Shaping a nanobody to a DUF2007 domain

A proline sits near the start of a helix in the target, a DUF2007 domain-containing protein from Alcaligenaceae, and the starting nanobody gathers its CDR2 loop around it. Every structure and outcome here comes from computer prediction, with no assay behind it.

Target: MVPVYTPKSEPETAVIVALMEAYGIAYFMQGGAFGTMYPGPVSNSLNARTLMVEDDQAELARELLRPFL

Starting binder: QVQLVESGGGLVQAGGSLRLSCAASGLTISNLALGWFRQAPGKEREFVAAITWDGSTYYADSVKGRFTISRDNSKNTQYLQMNSLKPEDTAVYYCAAIEDLDYGSGRYRTYWGQGTQVTVSS

Here is the predicted structure of the unmutated complex.
Amino acid sequence: MVPVYTPKSEPETAVIVALMEAYGIAYFMQGGAFGTMYPGPVSNSLNARTLMVEDDQAELARELLRPFL
Amino acid sequence: QVQLVESGGGLVQAGGSLRLSCAASGLTISNLALGWFRQAPGKEREFVAAITWDGSTYYADSVKGRFTISRDNSKNTQYLQMNSLKPEDTAVYYCAAIEDLDYGSGRYRTYWGQGTQVTVSS
């Protein structure tokens, strides 16, 4: 699996997950636990989840994500 | 029981306009992400537009500048205003509502409508 995008917000993540499922792309969201390991004023980029997709679907996933870039 | 019911589809000449509606029941849309997809015969389902609960909008390149997604939370309904329609916009249009199942977990459930036919003649 390869990284393709880190959504900027929870609402954006919801749409992207629905998009991946609608197109049958094998994916998972990696990350999101950094804030619990470093409690305090940690940047949101360190708590972000990255969309990981199957290697041979990465090009299709990046094309589908153009509206979000 | 959750239902999404599309309406407003039909036959229109190229250059024309249609407004699609998607009324939800059994589900309150005010905190949901909402969207539209379309599928033409013999083609894959295609993303059209989405609107999030914070008001951000996203459009496929093929419709940007021509289509406008909106929501009316008081009517529990989303809309797709389609202007400057082209024959390649001919498809069954499906509305979607995306529910957050576990806040912050990245787990979502997508509800789909049954679809409404849009046919654009040249």

Numbering runs sequentially along each chain, without an antibody scheme. Each design changes the incumbent, the best binder so far, and is compared with it.

Design 1. Problem: Asparagine goes in place of the binder's Asp54, which rests on target Pro11, and glutamine in place of Asp100, which lies near the like-charged target Glu10. Is predicted affinity enhanced? Solution: No, it is comparable, and the incumbent stays. Asn54 keeps the proline contact and Gln100 hydrogen-bonds to Glu10, so relieving the apparent repulsion seems insufficient here.

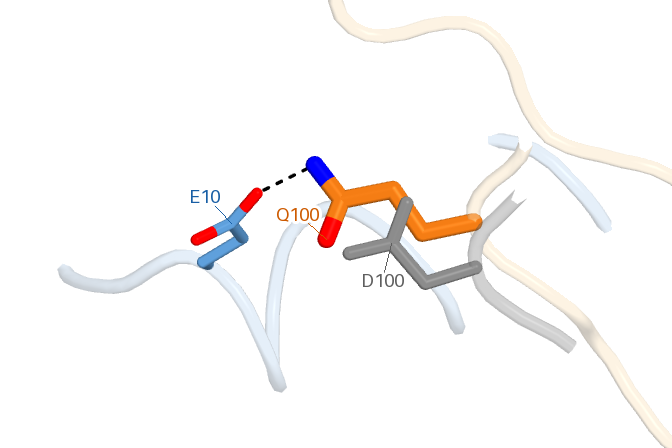
Glutamine in place of Asp100 near Glu10, with the old side chain gray, the new one orange and the target blue. In every panel, a dashed line is a polar contact in that particular model; only those that persist from model to model count as bonds in the text.

Design 2. Problem: The binder's Trp53 covers target Glu10, Pro11 and Ala14, while Gly106 grazes target Arg49. Claim: leucine and glutamine in their respective places improve predicted binding. Agree? Solution: Disagree; it is worse. No reliable pose emerges. Losing the broad ring or the flexible glycine could be responsible.

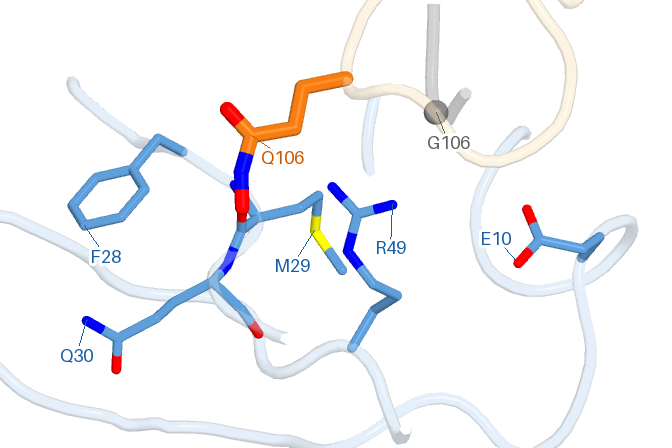
Glutamine in place of Gly106, with target Glu10, Met29 and Arg49.

Design 3. Problem: Does leucine in place of the binder's Asp100, near target Glu10, strengthen the modelled hold? Solution: No, it stays roughly where it was, and the change is dropped. Leucine removes the charge but only brushes Glu10, apparently adding little packing.

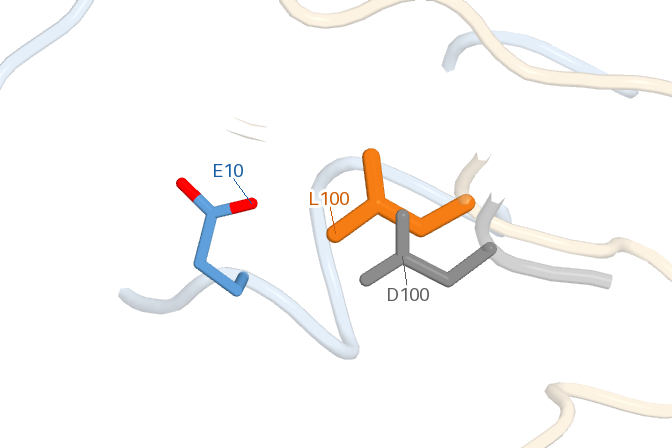
Leucine in place of Asp100, with target Glu10.

Design 4. Problem: Thr110, in the binder's CDR3, hardly reaches target Ala18. With isoleucine in its place, do we lose predicted affinity? Solution: No, we gain it, and this becomes the incumbent. Ile110 lies against Ala18 and Glu21. Alanine leaves the helix surface open, and a larger, nonpolar side chain probably covers it better.

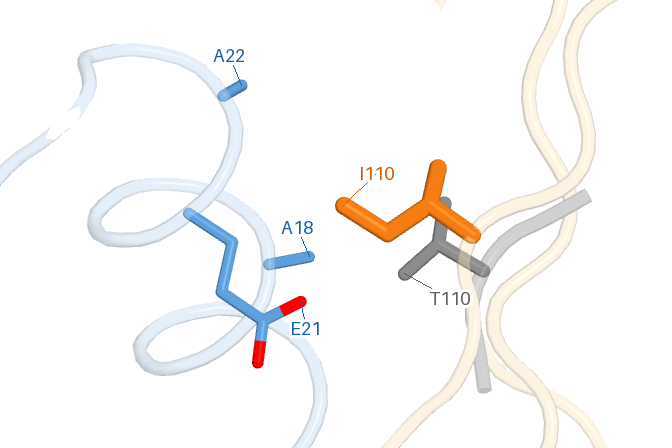
Isoleucine in place of Thr110, with target Ala18, Glu21 and Ala22.

Design 5. Problem: Tyr58, in the binder's CDR2, leans on target Glu12, Pro67 and Phe68. What verdict would you give isoleucine in its place? Solution: Unfavourable; predicted binding goes down. The binder's placement becomes uncertain. A flat aromatic ring may suit the proline and phenylalanine better than a short branched chain.

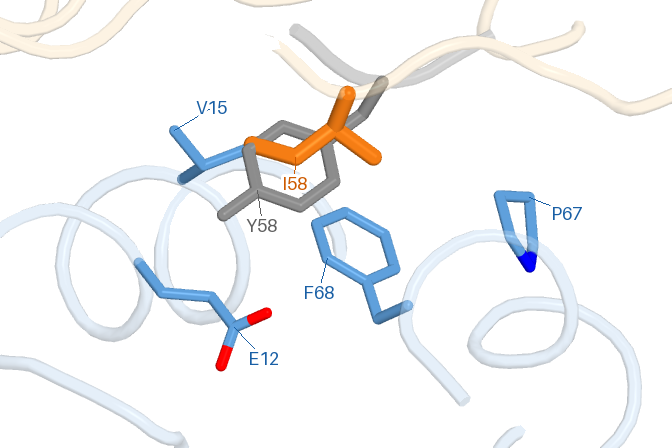
Isoleucine in place of Tyr58, with target Glu12, Pro67 and Phe68.

Design 6. Problem: Tyr108, in the binder's CDR3, hydrogen-bonds to target Glu10 and touches Ala14 and Val17. Does alanine in its place enhance predicted affinity? Solution: Yes, and the change is kept. Ala108 merely skims Val17 and Glu21. The binder's Gly106 gains a backbone hydrogen bond to target Tyr27, while its Arg45 loses one to the target's Ala22 backbone. Removing the ring may let the loop settle against the target's strand.

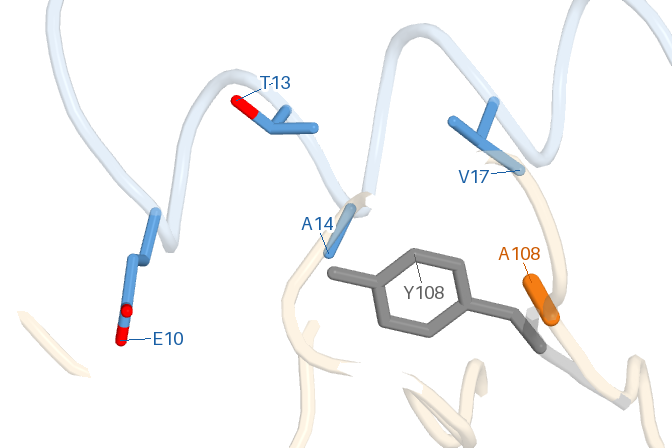
Alanine in place of Tyr108, with target Glu10, Ala14 and Val17.

Design 7. Problem: The binder's Gly104 lightly touches target Thr13, Met29 and Arg49, and Ile110 covers target Ala18. Claim: histidine in place of Gly104 and arginine in place of Ile110 improve predicted binding. Agree? Solution: Disagree; it is far worse, with no dependable pose. Histidine may crowd the loop, or arginine may put charge on a nonpolar patch.

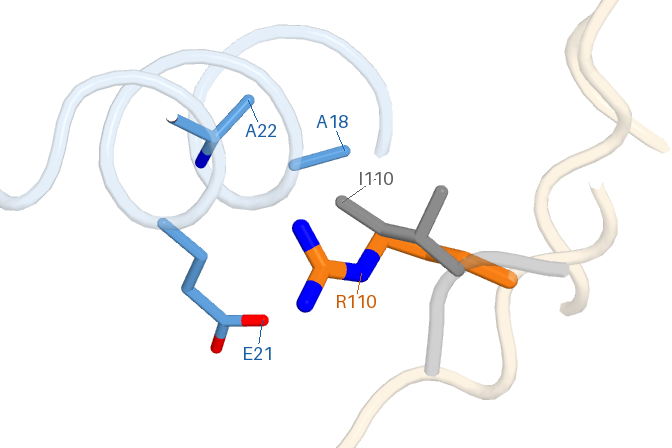
Arginine in place of Ile110, with target Ala18, Glu21 and Ala22.

Design 8. Problem: Lysine goes in place of the binder's Trp53, over target Glu10, Pro11 and Ala14, and isoleucine in place of Arg107, which skims target Val17 and Tyr27. Does the modelled hold strengthen? Solution: No, it gets much weaker. Lys53 retains only Pro11 and Ile107 remains peripheral, though the binder's Tyr58 gains a hydrogen bond to target Glu12. Lost tryptophan coverage is a plausible cause, but neither change is tested alone.

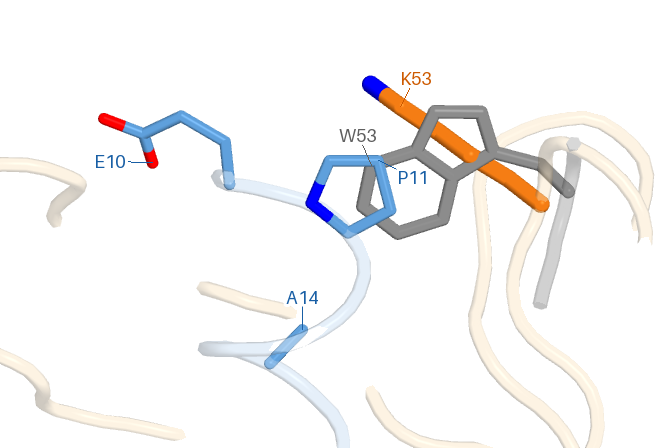
Lysine in place of Trp53, with target Glu10, Pro11 and Ala14.

Design 9. Problem: The binder's Ile98, early in CDR3, spans target Ala14 and Ala18. With proline in its place, do we lose predicted affinity? Solution: Yes, it falls sharply, and the pose is unresolved. Proline probably covers the alanines less well and may distort the loop's base.

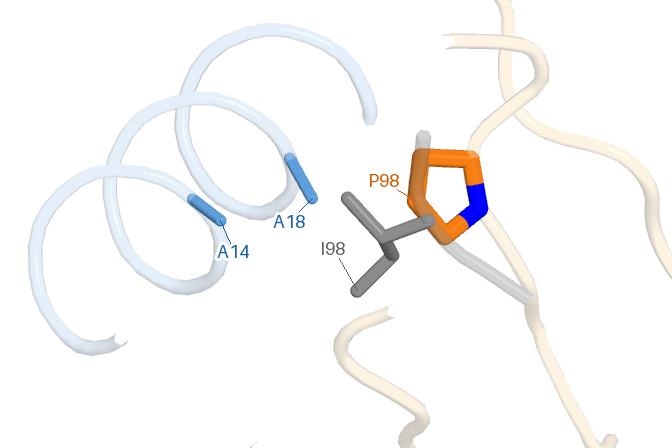
Proline in place of Ile98, with target Ala14 and Ala18.

Design 10. Problem: The binder's Thr52 nestles against target Pro11. What verdict would you give tyrosine in its place? Solution: Very unfavourable; predicted binding drops steeply. No convincing arrangement appears, perhaps because the ring cannot fit so close to the helix.

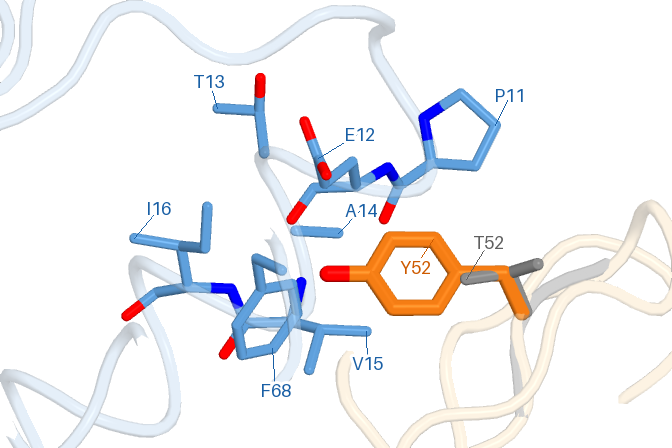
Tyrosine in place of Thr52, laid onto the earlier pose, with target Pro11, Glu12 and Val15.

Design 11. Problem: Ser105, in the binder's CDR3, just reaches target Met29. Does tyrosine in its place enhance predicted affinity? Solution: No, it is comparable, so serine stays. Tyr105 meets target Pro39, Gly40 and Arg49 and hydrogen-bonds to the Gly40 backbone. Why these additions bring no gain is unclear.

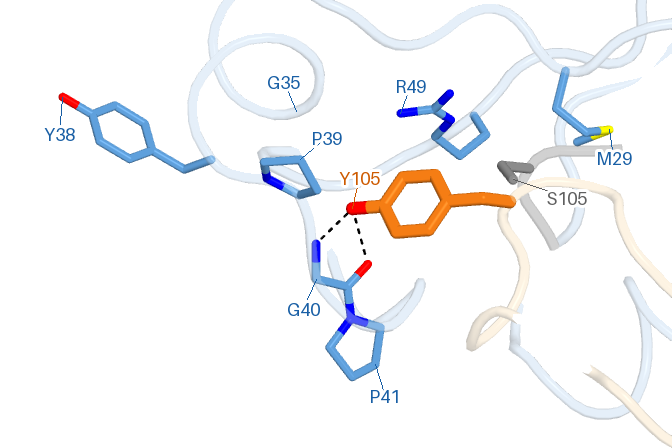
Tyrosine in place of Ser105, with target Met29, Pro39, Gly40 and Arg49.

Design 12. Problem: The binder's Tyr103 grazes target Glu10 and Arg49. Claim: serine in its place improves predicted binding. Agree? Solution: Disagree; it is about equal, and tyrosine remains. Ser103 still brushes Glu10, suggesting the ring contributes little.

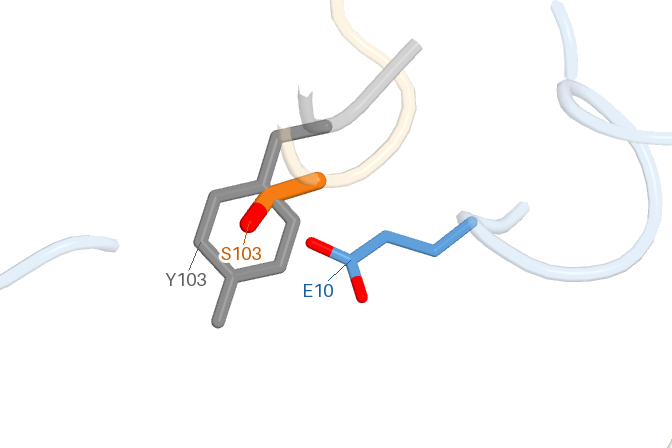
Serine in place of Tyr103, with target Glu10.

Design 13. Problem: The binder's Thr52 and Asp54 both touch target Pro11. Do valine and alanine in their respective places strengthen the modelled hold? Solution: No, it weakens greatly, and the docking is uncertain. Valine matches threonine in size, so polar groups at one or both positions may help shape CDR2.

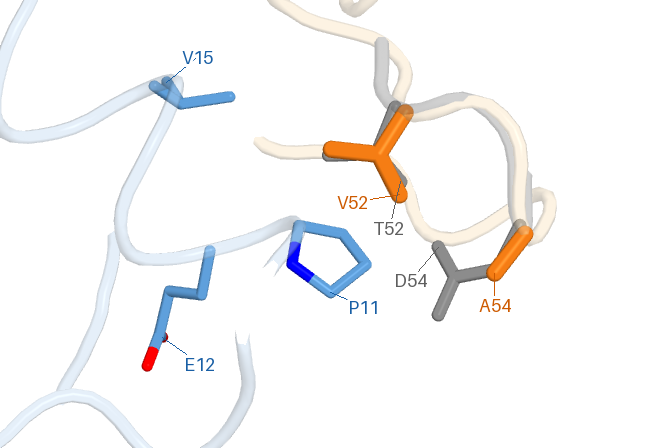
Valine in place of Thr52 and alanine in place of Asp54, with target Pro11, Glu12 and Val15.

Design 14. Problem: The binder's Gly104 skims target Thr13, Met29 and Arg49. With serine in its place, do we lose predicted affinity? Solution: No, affinity is kept, but so is the incumbent. Ser104 makes a backbone hydrogen bond to Arg49, possibly too exposed to water to add much.

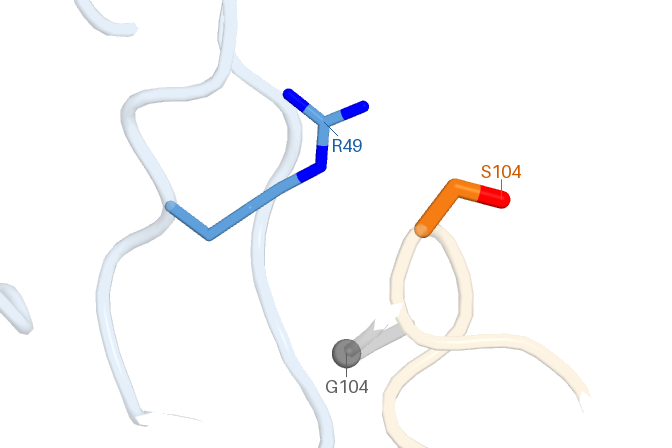
Serine in place of Gly104, with the old binder laid onto the new pose, beside target Arg49.

Design 15. Problem: The binder's Tyr58 now rests on target Pro67 and Phe68. What verdict would you give isoleucine in its place in this incumbent? Solution: Unfavourable again; predicted binding goes down. Ile58 touches the same pair, so the contacts alone do not explain the loss.

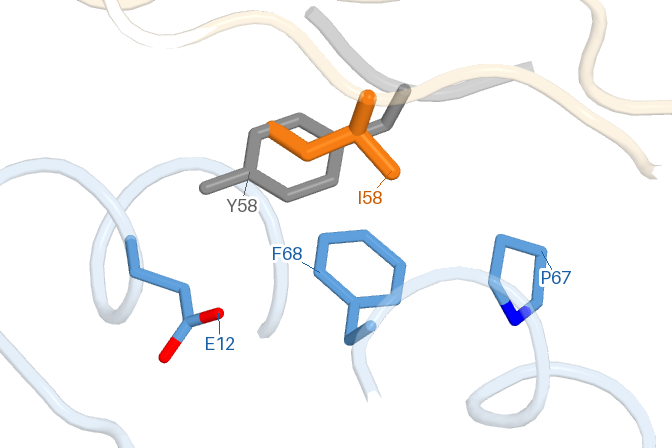
Isoleucine in place of Tyr58, with target Glu12, Pro67 and Phe68.

Design 16. Problem: Asparagine goes in place of the binder's Asp54, on target Pro11, and leucine in place of Asp100, now grazing target Ala14. Is predicted affinity enhanced? Solution: Yes, and both changes carry forward. Asn54 keeps Pro11, while Leu100 settles on target Glu10, Thr13 and Ala14. The binder's Arg45 regains its hydrogen bond, and its Tyr58 and Tyr103 reach target Val15 and Thr13, respectively. Leucine alone made no difference in design 3, so it may need Asn54 or the room left by Tyr108; credit belongs to the pair.

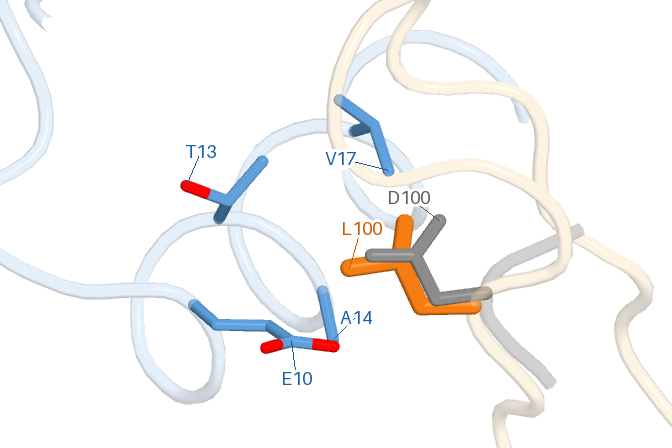
Leucine in place of Asp100, with target Glu10, Thr13, Ala14 and Val17.

Design 17. Problem: The binder's Ala108 brushes target Val17 and Glu21, and Ile110 covers target Ala18. Claim: valine in place of Ala108 and tyrosine in place of Ile110 improve predicted binding. Agree? Solution: Disagree; it is far worse, with no trustworthy pose. Either larger side chain might push CDR3 off the helix.

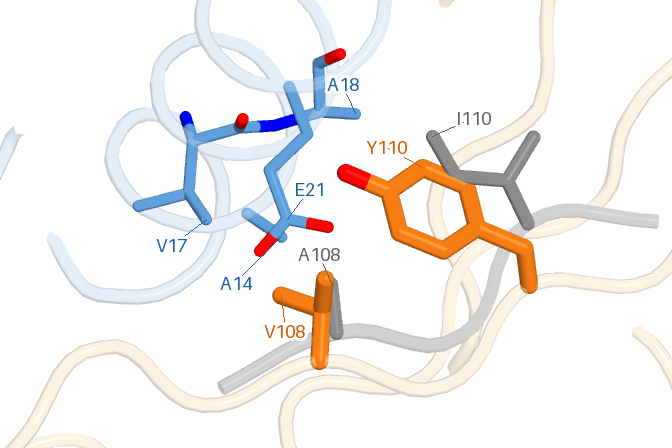
Valine in place of Ala108 and tyrosine in place of Ile110, with target Val17, Ala18 and Glu21.

Design 18. Problem: The binder's Gly104 and Ser105 both skim target Met29, and Gly104 also Arg49. Do serine and tyrosine in their respective places strengthen the modelled hold? Solution: No, it barely moves, and neither is kept. Ser104 hydrogen-bonds to target Arg49 and the Gly32 backbone, while Tyr105 grazes Met29 and Ala33. These shifting contacts suggest a loosely held loop tip.

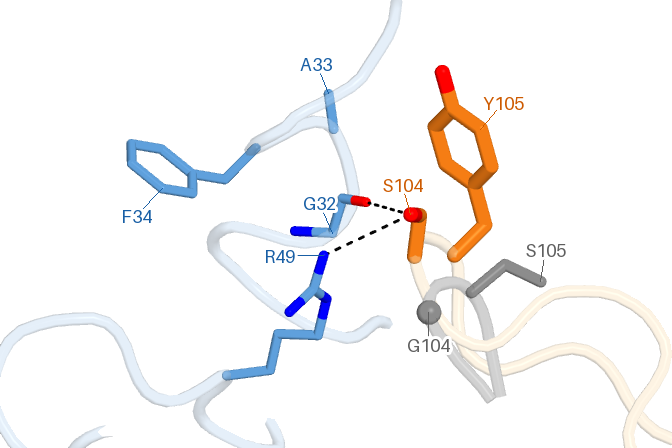
Serine in place of Gly104 and tyrosine in place of Ser105, with target Gly32, Ala33 and Arg49.

Design 19. Problem: Aspartate goes in place of the binder's Asn31, a CDR1 residue without lasting target contact, and serine in place of Tyr103, now against target Glu10 and Thr13. Do we lose predicted affinity? Solution: No, it holds level, and the incumbent stands. Asp31 finds no steady partner, and a hydrogen bond from Ser103 to Glu10 may offset the lost ring.

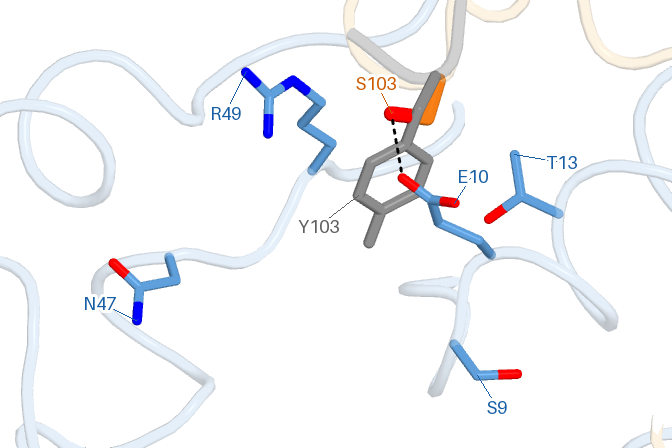
Serine in place of Tyr103, with target Glu10, Thr13 and Arg49.

The best overall is design 16, carrying Asn54, Leu100, Ala108 and Ile110. It is predicted to bind far better than the start, with moderate confidence in the interface.

Final binder: QVQLVESGGGLVQAGGSLRLSCAASGLTISNLALGWFRQAPGKEREFVAAITWNGSTYYADSVKGRFTISRDNSKNTQYLQMNSLKPEDTAVYYCAAIELLDYGSGRARIYWGQGTQVTVSS

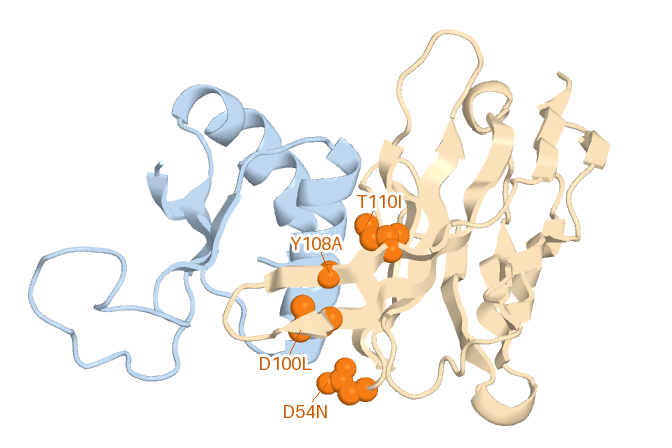
The final complex, target pale blue and binder pale orange, with changed side chains as orange spheres.

The predictions favor close, largely nonpolar coverage of the target helix from Glu10 to Tyr23. Around target Pro11, they favor a binder with small, polar Thr52, broad Trp53 and polar Asn54. Along target Thr13, Ala14 and Ala18, they favor aliphatic Ile98, Leu100 and Ile110, with a small Ala108 nearby. Target Pro67 and Phe68 appear to prefer aromatic Tyr58.

The binder's framework also contributes modelled contacts, though none is tested: Phe37, Phe47 and Trp112 cover the stretch containing target Leu19, Ala22 and Tyr23, and Asp61 forms a salt bridge with target Arg66.

The predictions discourage tyrosine at binder position 52, isoleucine at 58 and proline at 98. Less certainly, because the changes come in pairs, they discourage replacing Trp53, stripping polarity from 52 and 54, or enlarging 108 and 110 further. Extra hydrogen bonds from positions 103 to 105 bring no predicted gain.